A histidine sat among the hydrophobic side chains of this site on the bacterial ribonuclease VapC, offering both a ring to pack against and nitrogens for hydrogen bonding. The site also carried several arginines. A helical minibinder of 74 residues was varied against it, one mutation at a time. Every structure and binding effect described here was predicted by computation, and none was measured.

Target sequence: MIVVDTSVWIDVLNGTPAPQAQRCVELIRSGEPVALTDVILTEVLQGLRSDREAALVERHLRAFPILRLQDLDDFVLSARLYRAARRAGVTIRKTLDCLIAAPCVRTGAPLLHADEDFDRLASCTPLRIWTG

Starting binder: GMADVLDRLEALLDDPDATAAEFEATLREGLDIKRNSNVPGKEQPFLLLAAAAASRRSPDHAAVFKRNADGFAQ

Here is the predicted structure of the unmutated complex.
């Protein structure tokens, strides 16, 4: 199972020929198990300009497994990831990055992303990055 | 055009009685439009996503996805 982050989904949905979006399309086409998280779903949908487009995109994203933040334990894990990064001198610019990372760390699922902040987070946490 | 094909694919996804053959016929129409297009289309990724969603309906729909996989390349 490979979790695909918000910016990669946006590039896929827009048809943007970015390298990580091309990787995501190839994973889907080859039948590899692609997923997202509940927070990623929210981030993708909140950026859409019309209710019709949001409903269409939601329908399609729901066709993939969606990792959920589970109980309070995943929220506590997210806070632990944030503090681990801070102790390592890594600045987390987006609060939601640790909420995205928590289900990935809990399940061991690697993250396909286009945001160097996740590489930096992975350098000091159990977060795995998908590289191919 | 592609917008019409995508609307029809969505209608087939909503129809619990729609067959894999009906889905494939509409999907291939979209793939033909994609093949003949020289403009990067923001709508083209939705062919792949619709086919992936449909592939969960039955073994016949899964076969449609596999049979047409090369059409999604690019």
């Amino acid at each position: 199972m490979i979790v695909v982050d918000t910016s990669v989904w946006i590039d896929v949905l827009n048809g943007t020929p970015a390298p990580q979006a091309q990787r995501c399309v190839e994973l889907i086409r080859s039948g590899e198990p692609v997923a997202l998280t509940d927070v990623i779903l929210t981030e993708v949908l909140q950026g859409l300009r019309s209710d019709r487009e949001a409903a269409l995109v939601e329908r399609h994203l729901r066709a993939f497994p969606i990792l959920r933040l589970q109980d309070l334990d995943d929220f506590v894990l997210s806070a632990r990831l944030y503090r681990a990064a801070r102790r390592a001198g890594v600045t987390i610019r987006k609060t939601l990055d640790c909420l995205i990372a928590a289900p990935c760390v809990r399940t061991g699922a690697p993250l396909l992303h286009a945001d160097e902040d996740f590489d930096r987070l992975a350098s000091c946490t159990p977060l795995r990055i998908w590289t191919g | 055009g592609m917008a019409d094909v995508l609307d029809r694919l969505e209608a087939l996804l909503d129809d619990p009685d729609a067959t894999a053959a009906e889905f494939e016929a509409t999907l291939r129409e979209g793939l033909d439009i994609k093949r003949n297009s020289n403009v990067p289309g923001k709508e083209q990724p939705f062919l792949l996503l619709a086919a992936a969603a449909a592939s969960r309906r039955s073994p016949d729909h899964a076969a449609v996805f596999k049979r047409n996989a090369d059409g999604f390349a690019q």

At the start, binder helix 3 laid P45, F46, L48 and L49 on a largely hydrophobic surface that included the histidine, target H60. Helix 1 faced target R52 and R59, and helix 4 faced target I28 and R29.

## Trial 1: position 7

D to Q at position 7 was predicted to be deleterious. Binder D7, in helix 1, had formed a salt bridge with target R52, and the variant could not be placed reliably on the target. Losing the negative charge was a plausible cause.

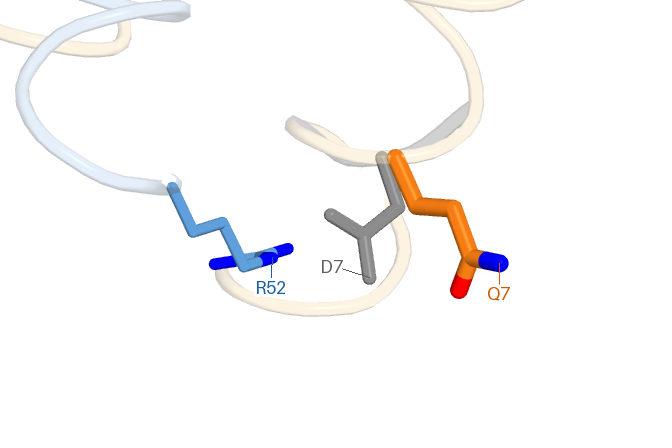
D to Q at position 7, overlaid on the earlier pose, with the old side chain gray, the new one orange and target R52 blue. These views use one predicted model apiece and draw its polar contacts as dashes; the text follows the consensus of the predictions, so the two can differ.

## Trial 2: position 13

With L to M at position 13, the design was predicted to bind worse. Binder L13, in helix 1, had rested against target R59, whereas the variant's binding mode was uncertain. Flexible methionine may have supported the arginine's hydrocarbon stem less well.

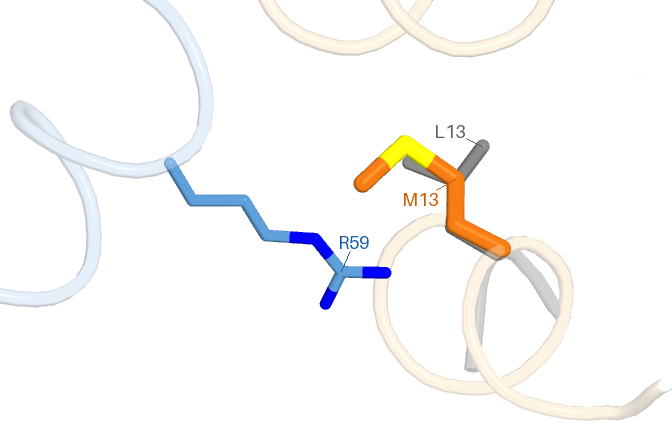
L to M at position 13, overlaid on the earlier pose beside target R59.

## Trial 3: position 72

Predicted affinity decreased with F to L at position 72. The ring of binder F72, in helix 4, had lain against target R29. No dependable pose emerged for the variant, but leucine lacks the aromatic face that often suits arginine, which may explain the loss.

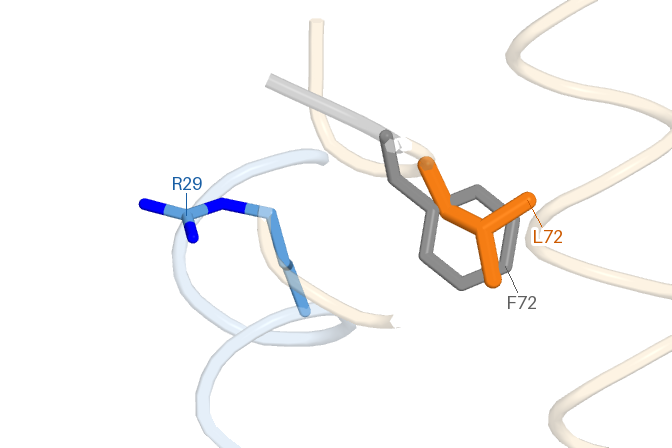
F to L at position 72, superimposed on the earlier pose near target R29.

## Trial 4: position 53

A to T at position 53 was expected to hurt. Binder A53, in helix 3, had only grazed target A63, and the variant's placement was too uncertain for contacts to explain the result. The starting binder remained the best design so far.

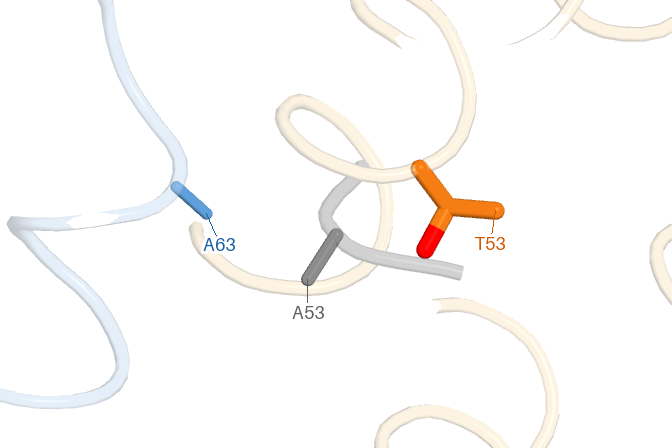
A to T at position 53, shown with target A63.

## Trial 5: position 52

A to H at position 52 was predicted to stabilize the complex greatly. In helix 3, alanine had scarcely reached target I28, while histidine packed against target I28, A63 and F64. Binder L49 also gained a backbone hydrogen bond to target H60. The ring probably filled space that a methyl group had left open, and the mutation was carried forward.

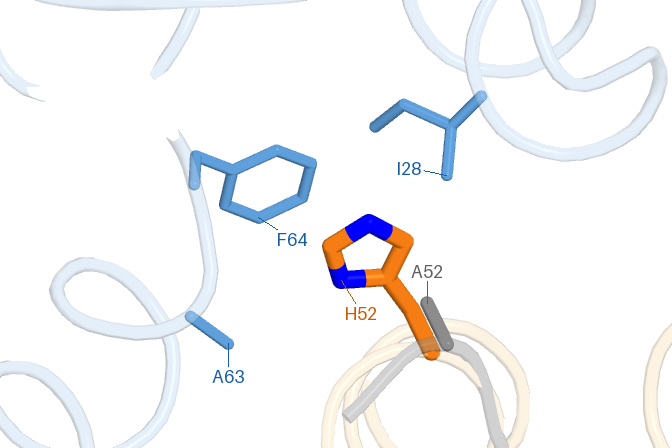
A to H at position 52, with target I28, A63 and F64.

## Trial 6: position 73

A to K at position 73 was predicted to be neutral. Both residues packed against target R29 from the binder's terminal loop, but lysine brought a positive charge close to the arginine, and binder A69 lost its backbone hydrogen bond to it. These apparent costs made little net difference, and alanine stayed.

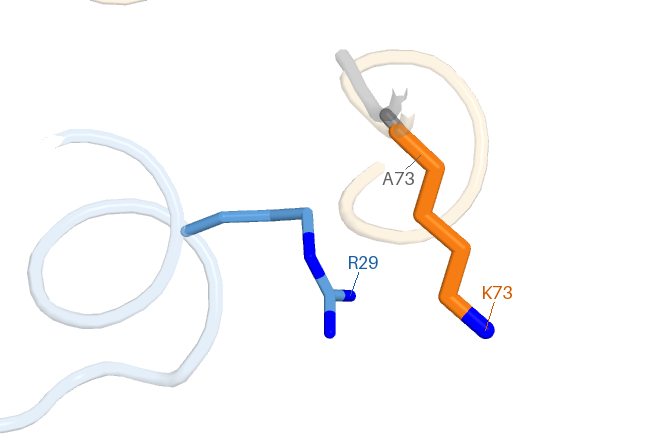
A to K at position 73, beside target R29.

## Trial 7: position 56

Predicted affinity hardly moved with R to E at position 56. Binder R56, in helix 3, had leaned on target A63 and hydrogen bonded to its backbone, while glutamate only brushed it. Those contacts seemed to contribute little, and the mutation was not kept.

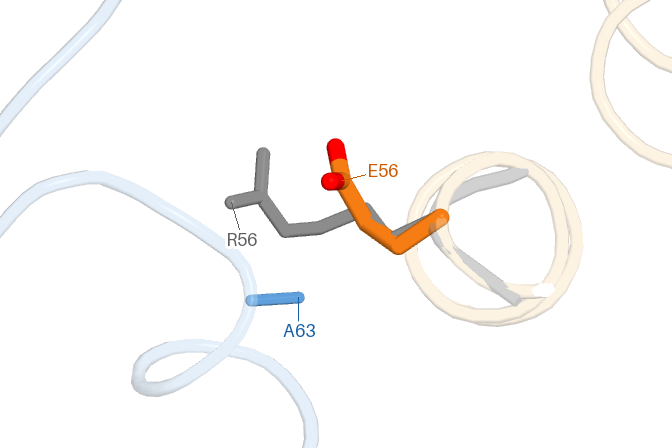
R to E at position 56, near target A63.

## Trial 8: position 69

A to W at position 69 was predicted to be strongly deleterious. This helix 4 position retained its backbone hydrogen bond to target R29, and tryptophan added packing against target R29 and S30. The contacts did not explain the loss, though the bulky ring may have been hard to accommodate.

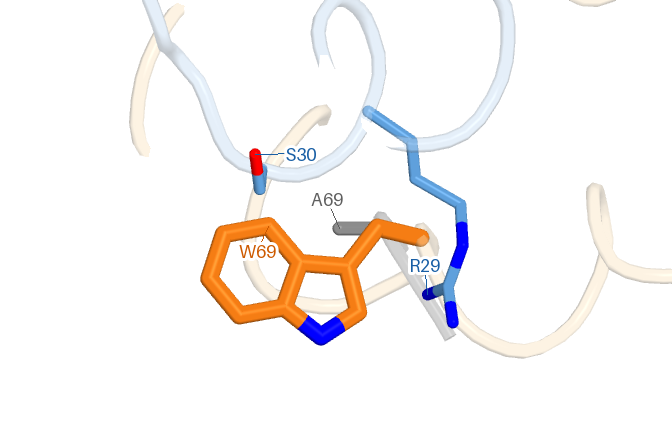
A to W at position 69, with target R29 and S30.

## Trial 9: position 49

L to I at position 49 caused a large decrease in predicted affinity. Isoleucine still met target H60 and F64 from helix 3, but the backbone hydrogen bond to H60 disappeared. Binder F46 also came away from H60, and binder E10 and A69 lost backbone hydrogen bonds to target R59 and R29, respectively. Branching closer to the backbone may have shifted how the whole binder sat.

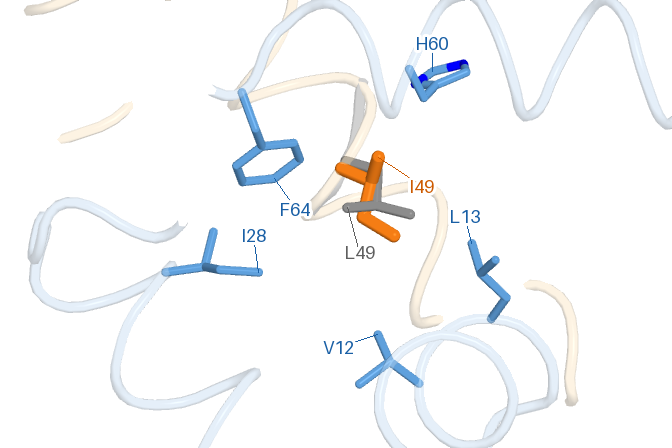
L to I at position 49, among target V12, L13, I28, H60 and F64.

## Trial 10: position 45

P to V at position 45 was expected to help. In the best design so far, this helix 3 proline lay against target G15, whereas valine packed against target V12. Binder K42 gained contact with target N14 and a salt bridge with target E53. Meanwhile, binder F65 left target I28, and binder A69 lost its backbone hydrogen bond to target R29. The hydrophobic match and new charge pair apparently outweighed those losses, so V45 joined H52.

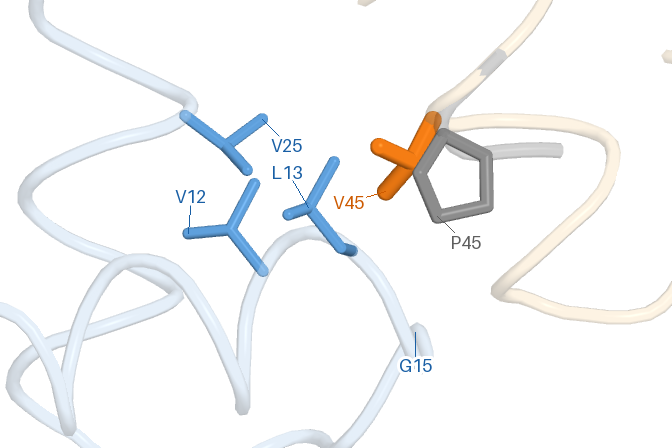
P to V at position 45, with target V12, L13, G15 and V25.

## Trial 11: position 53

A to T at position 53, now made alongside binder V45 and H52, was predicted to be beneficial. Alanine had made only glancing contact with target H60 and A63. Threonine packed against both and against target R59, and hydrogen bonded to H60, although binder L49 lost its backbone hydrogen bond there. The mutation was kept.

The same substitution had been expected to hurt in trial 4. The intervening mutations may have seated helix 3 where threonine's methyl and hydroxyl could be useful, but their separate roles were not tested.

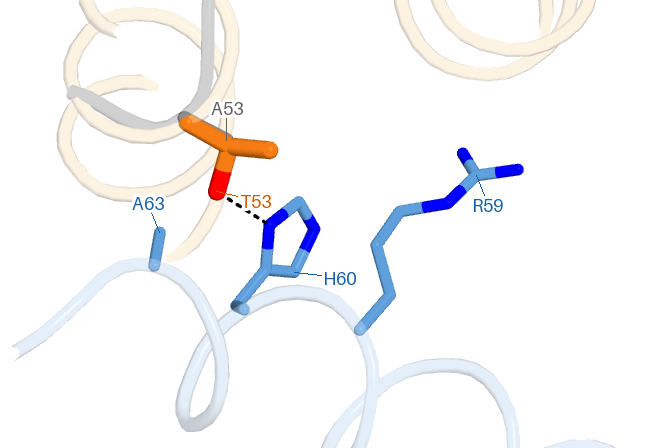
A to T at position 53, with target R59, H60 and A63.

## Trial 12: position 50

With A to H at position 50, the design was predicted to bind about as well as before. Alanine in helix 3 had skimmed target H60, while histidine packed against target L56 and H60 and hydrogen bonded to the latter. Binder L13 and L49 gained backbone hydrogen bonds to target R59 and H60, respectively. However, binder E10 exchanged its bonds to those two residues for a salt bridge with target R52. Gains and losses perhaps cancelled, and A50 remained.

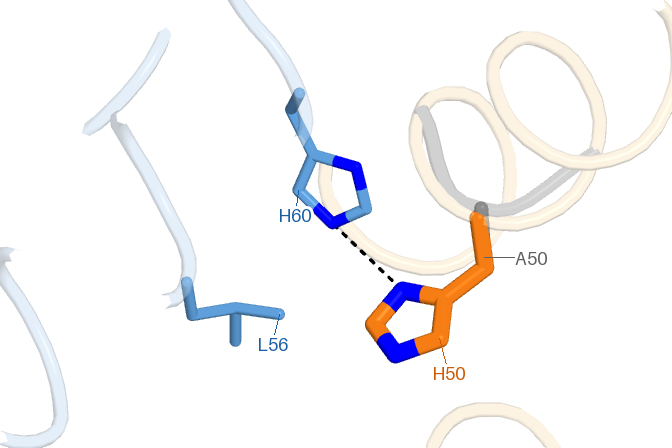
A to H at position 50, beside target L56 and H60.

## Trial 13: position 10

E to G at position 10 was expected neither to help nor to hurt. Glycine kept the backbone hydrogen bond from helix 1 to target R59, but gave up the salt bridge to it, the packing against target L56 and the hydrogen bond to target H60. Glutamate's polar contacts may have only just repaid the cost of shedding water. The best design so far retained E10.

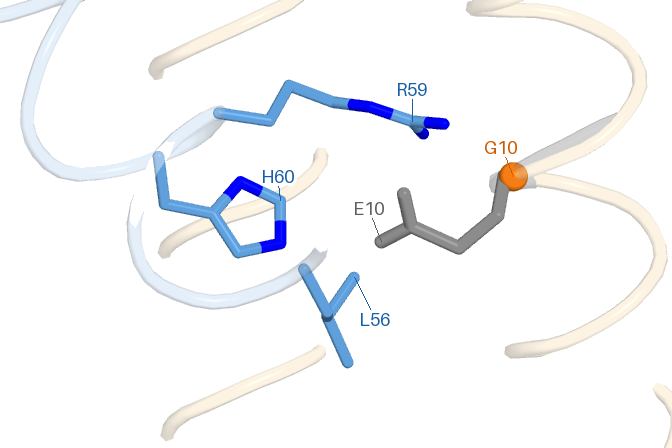
E to G at position 10, with target L56, R59 and H60.

## Trial 14: position 56

R to M at position 56 left predicted affinity essentially unchanged. Arginine had packed against target A63, which methionine touched only lightly. As in trial 7, the positive charge appeared dispensable, and the mutation was not carried forward.

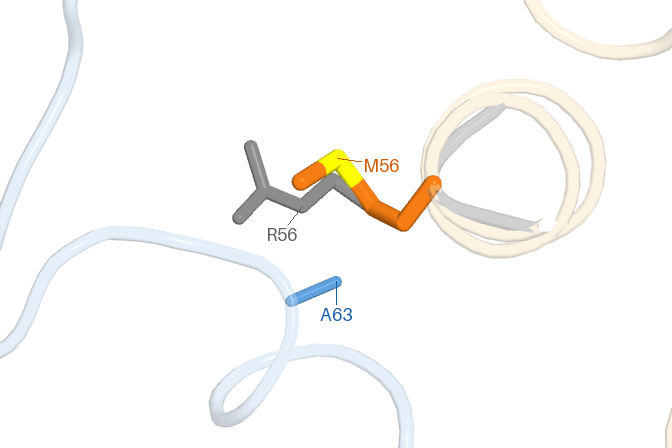
R to M at position 56, near target A63.

## Trial 15: position 69

A to P at position 69 was predicted to destabilize the complex. Both residues made only marginal contact with target R29, so the contacts offered no explanation. Proline lacks a backbone amide hydrogen and may have disturbed helix 4. Together with trial 8, this suggested a preference for a small residue that suits a helix.

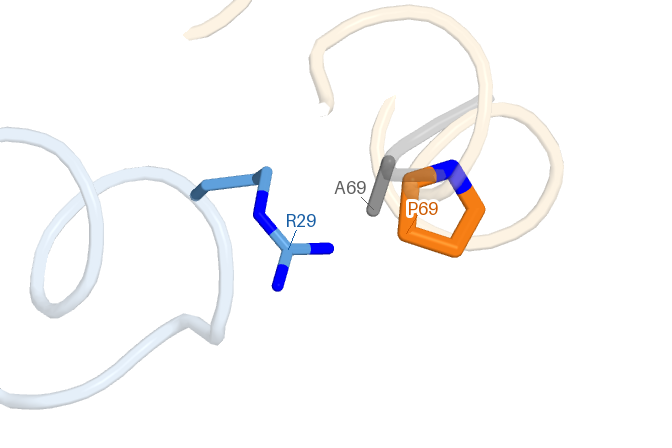
A to P at position 69, beside target R29.

## Trial 16: position 56

R to Q at position 56 was predicted to be neutral. Arginine's packing against target A63 dwindled to a faint touch with glutamine. Acidic, hydrophobic and polar replacements had now fared alike, suggesting a tolerant position, and R56 stayed.

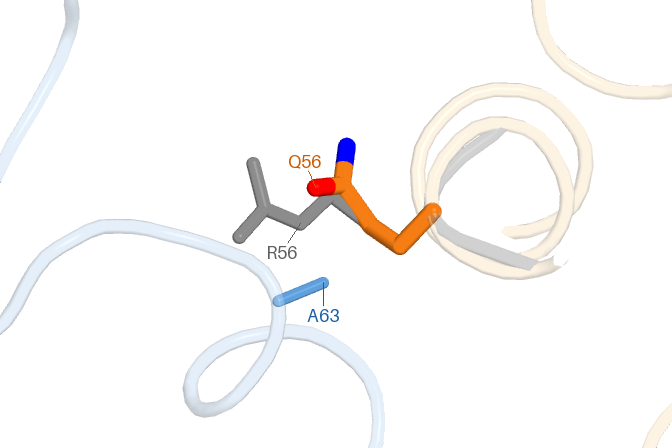
R to Q at position 56, shown with target A63.

## Trial 17: position 73

A to S at position 73 was expected to make little difference. Alanine had rested against target R29, and serine scarcely reached it. As with lysine, this loop contact seemed to matter little, and the mutation was not kept.

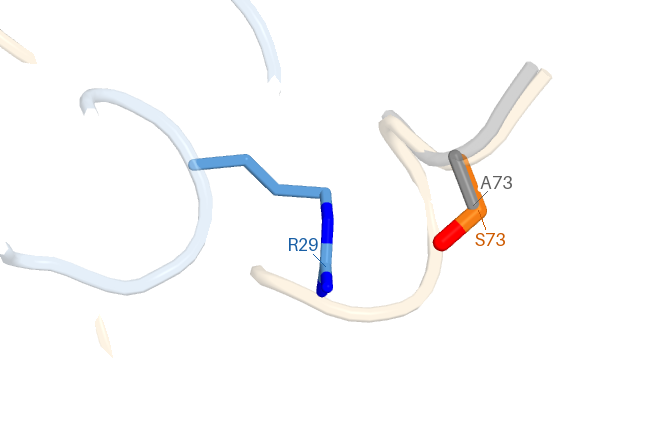
A to S at position 73, near target R29.

## The design and the site

The best design overall combined P to V at position 45, A to H at position 52 and A to T at position 53, all in helix 3. It was predicted to bind far better than the start, and its interface was modelled with confidence.

Final binder: GMADVLDRLEALLDDPDATAAEFEATLREGLDIKRNSNVPGKEQVFLLLAAHTASRRSPDHAAVFKRNADGFAQ

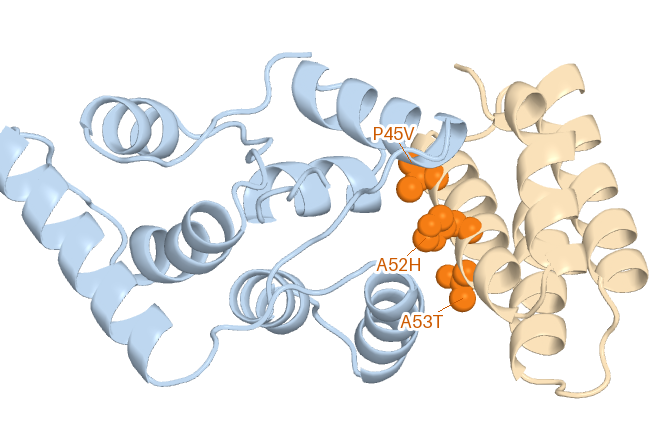
The whole final complex, with the target pale blue, the binder pale orange and the side chains that differ from the start as orange spheres.

The predictions favored a binder whose helix 3 fitted closely around target H60 and the neighboring hydrophobic surface. That meant valine at position 45 against target V12, leucine at 49 against target H60 and F64, and a histidine ring at 52 reaching target I28, A63 and F64. With those present, they favored a small hydrogen-bonding threonine at 53. Binder F46 and L48 supplied further hydrophobic packing but were never varied.

On the flanks, the predictions preferred leucine at position 13 against target R59 and an aromatic ring at 72 against target R29. Aspartate was preferred at 7 in the starting design, although its salt bridge was absent from the final interface. Binder D14, K42 and D70 formed salt bridges whose value went untested, while positions 10, 50, 56 and 73 tolerated the replacements tried without benefit.

The predictions argued against proline at position 69, and most strongly against tryptophan there and isoleucine at 49, favoring a small alanine beside target R29 and the particular shape of leucine beside target H60.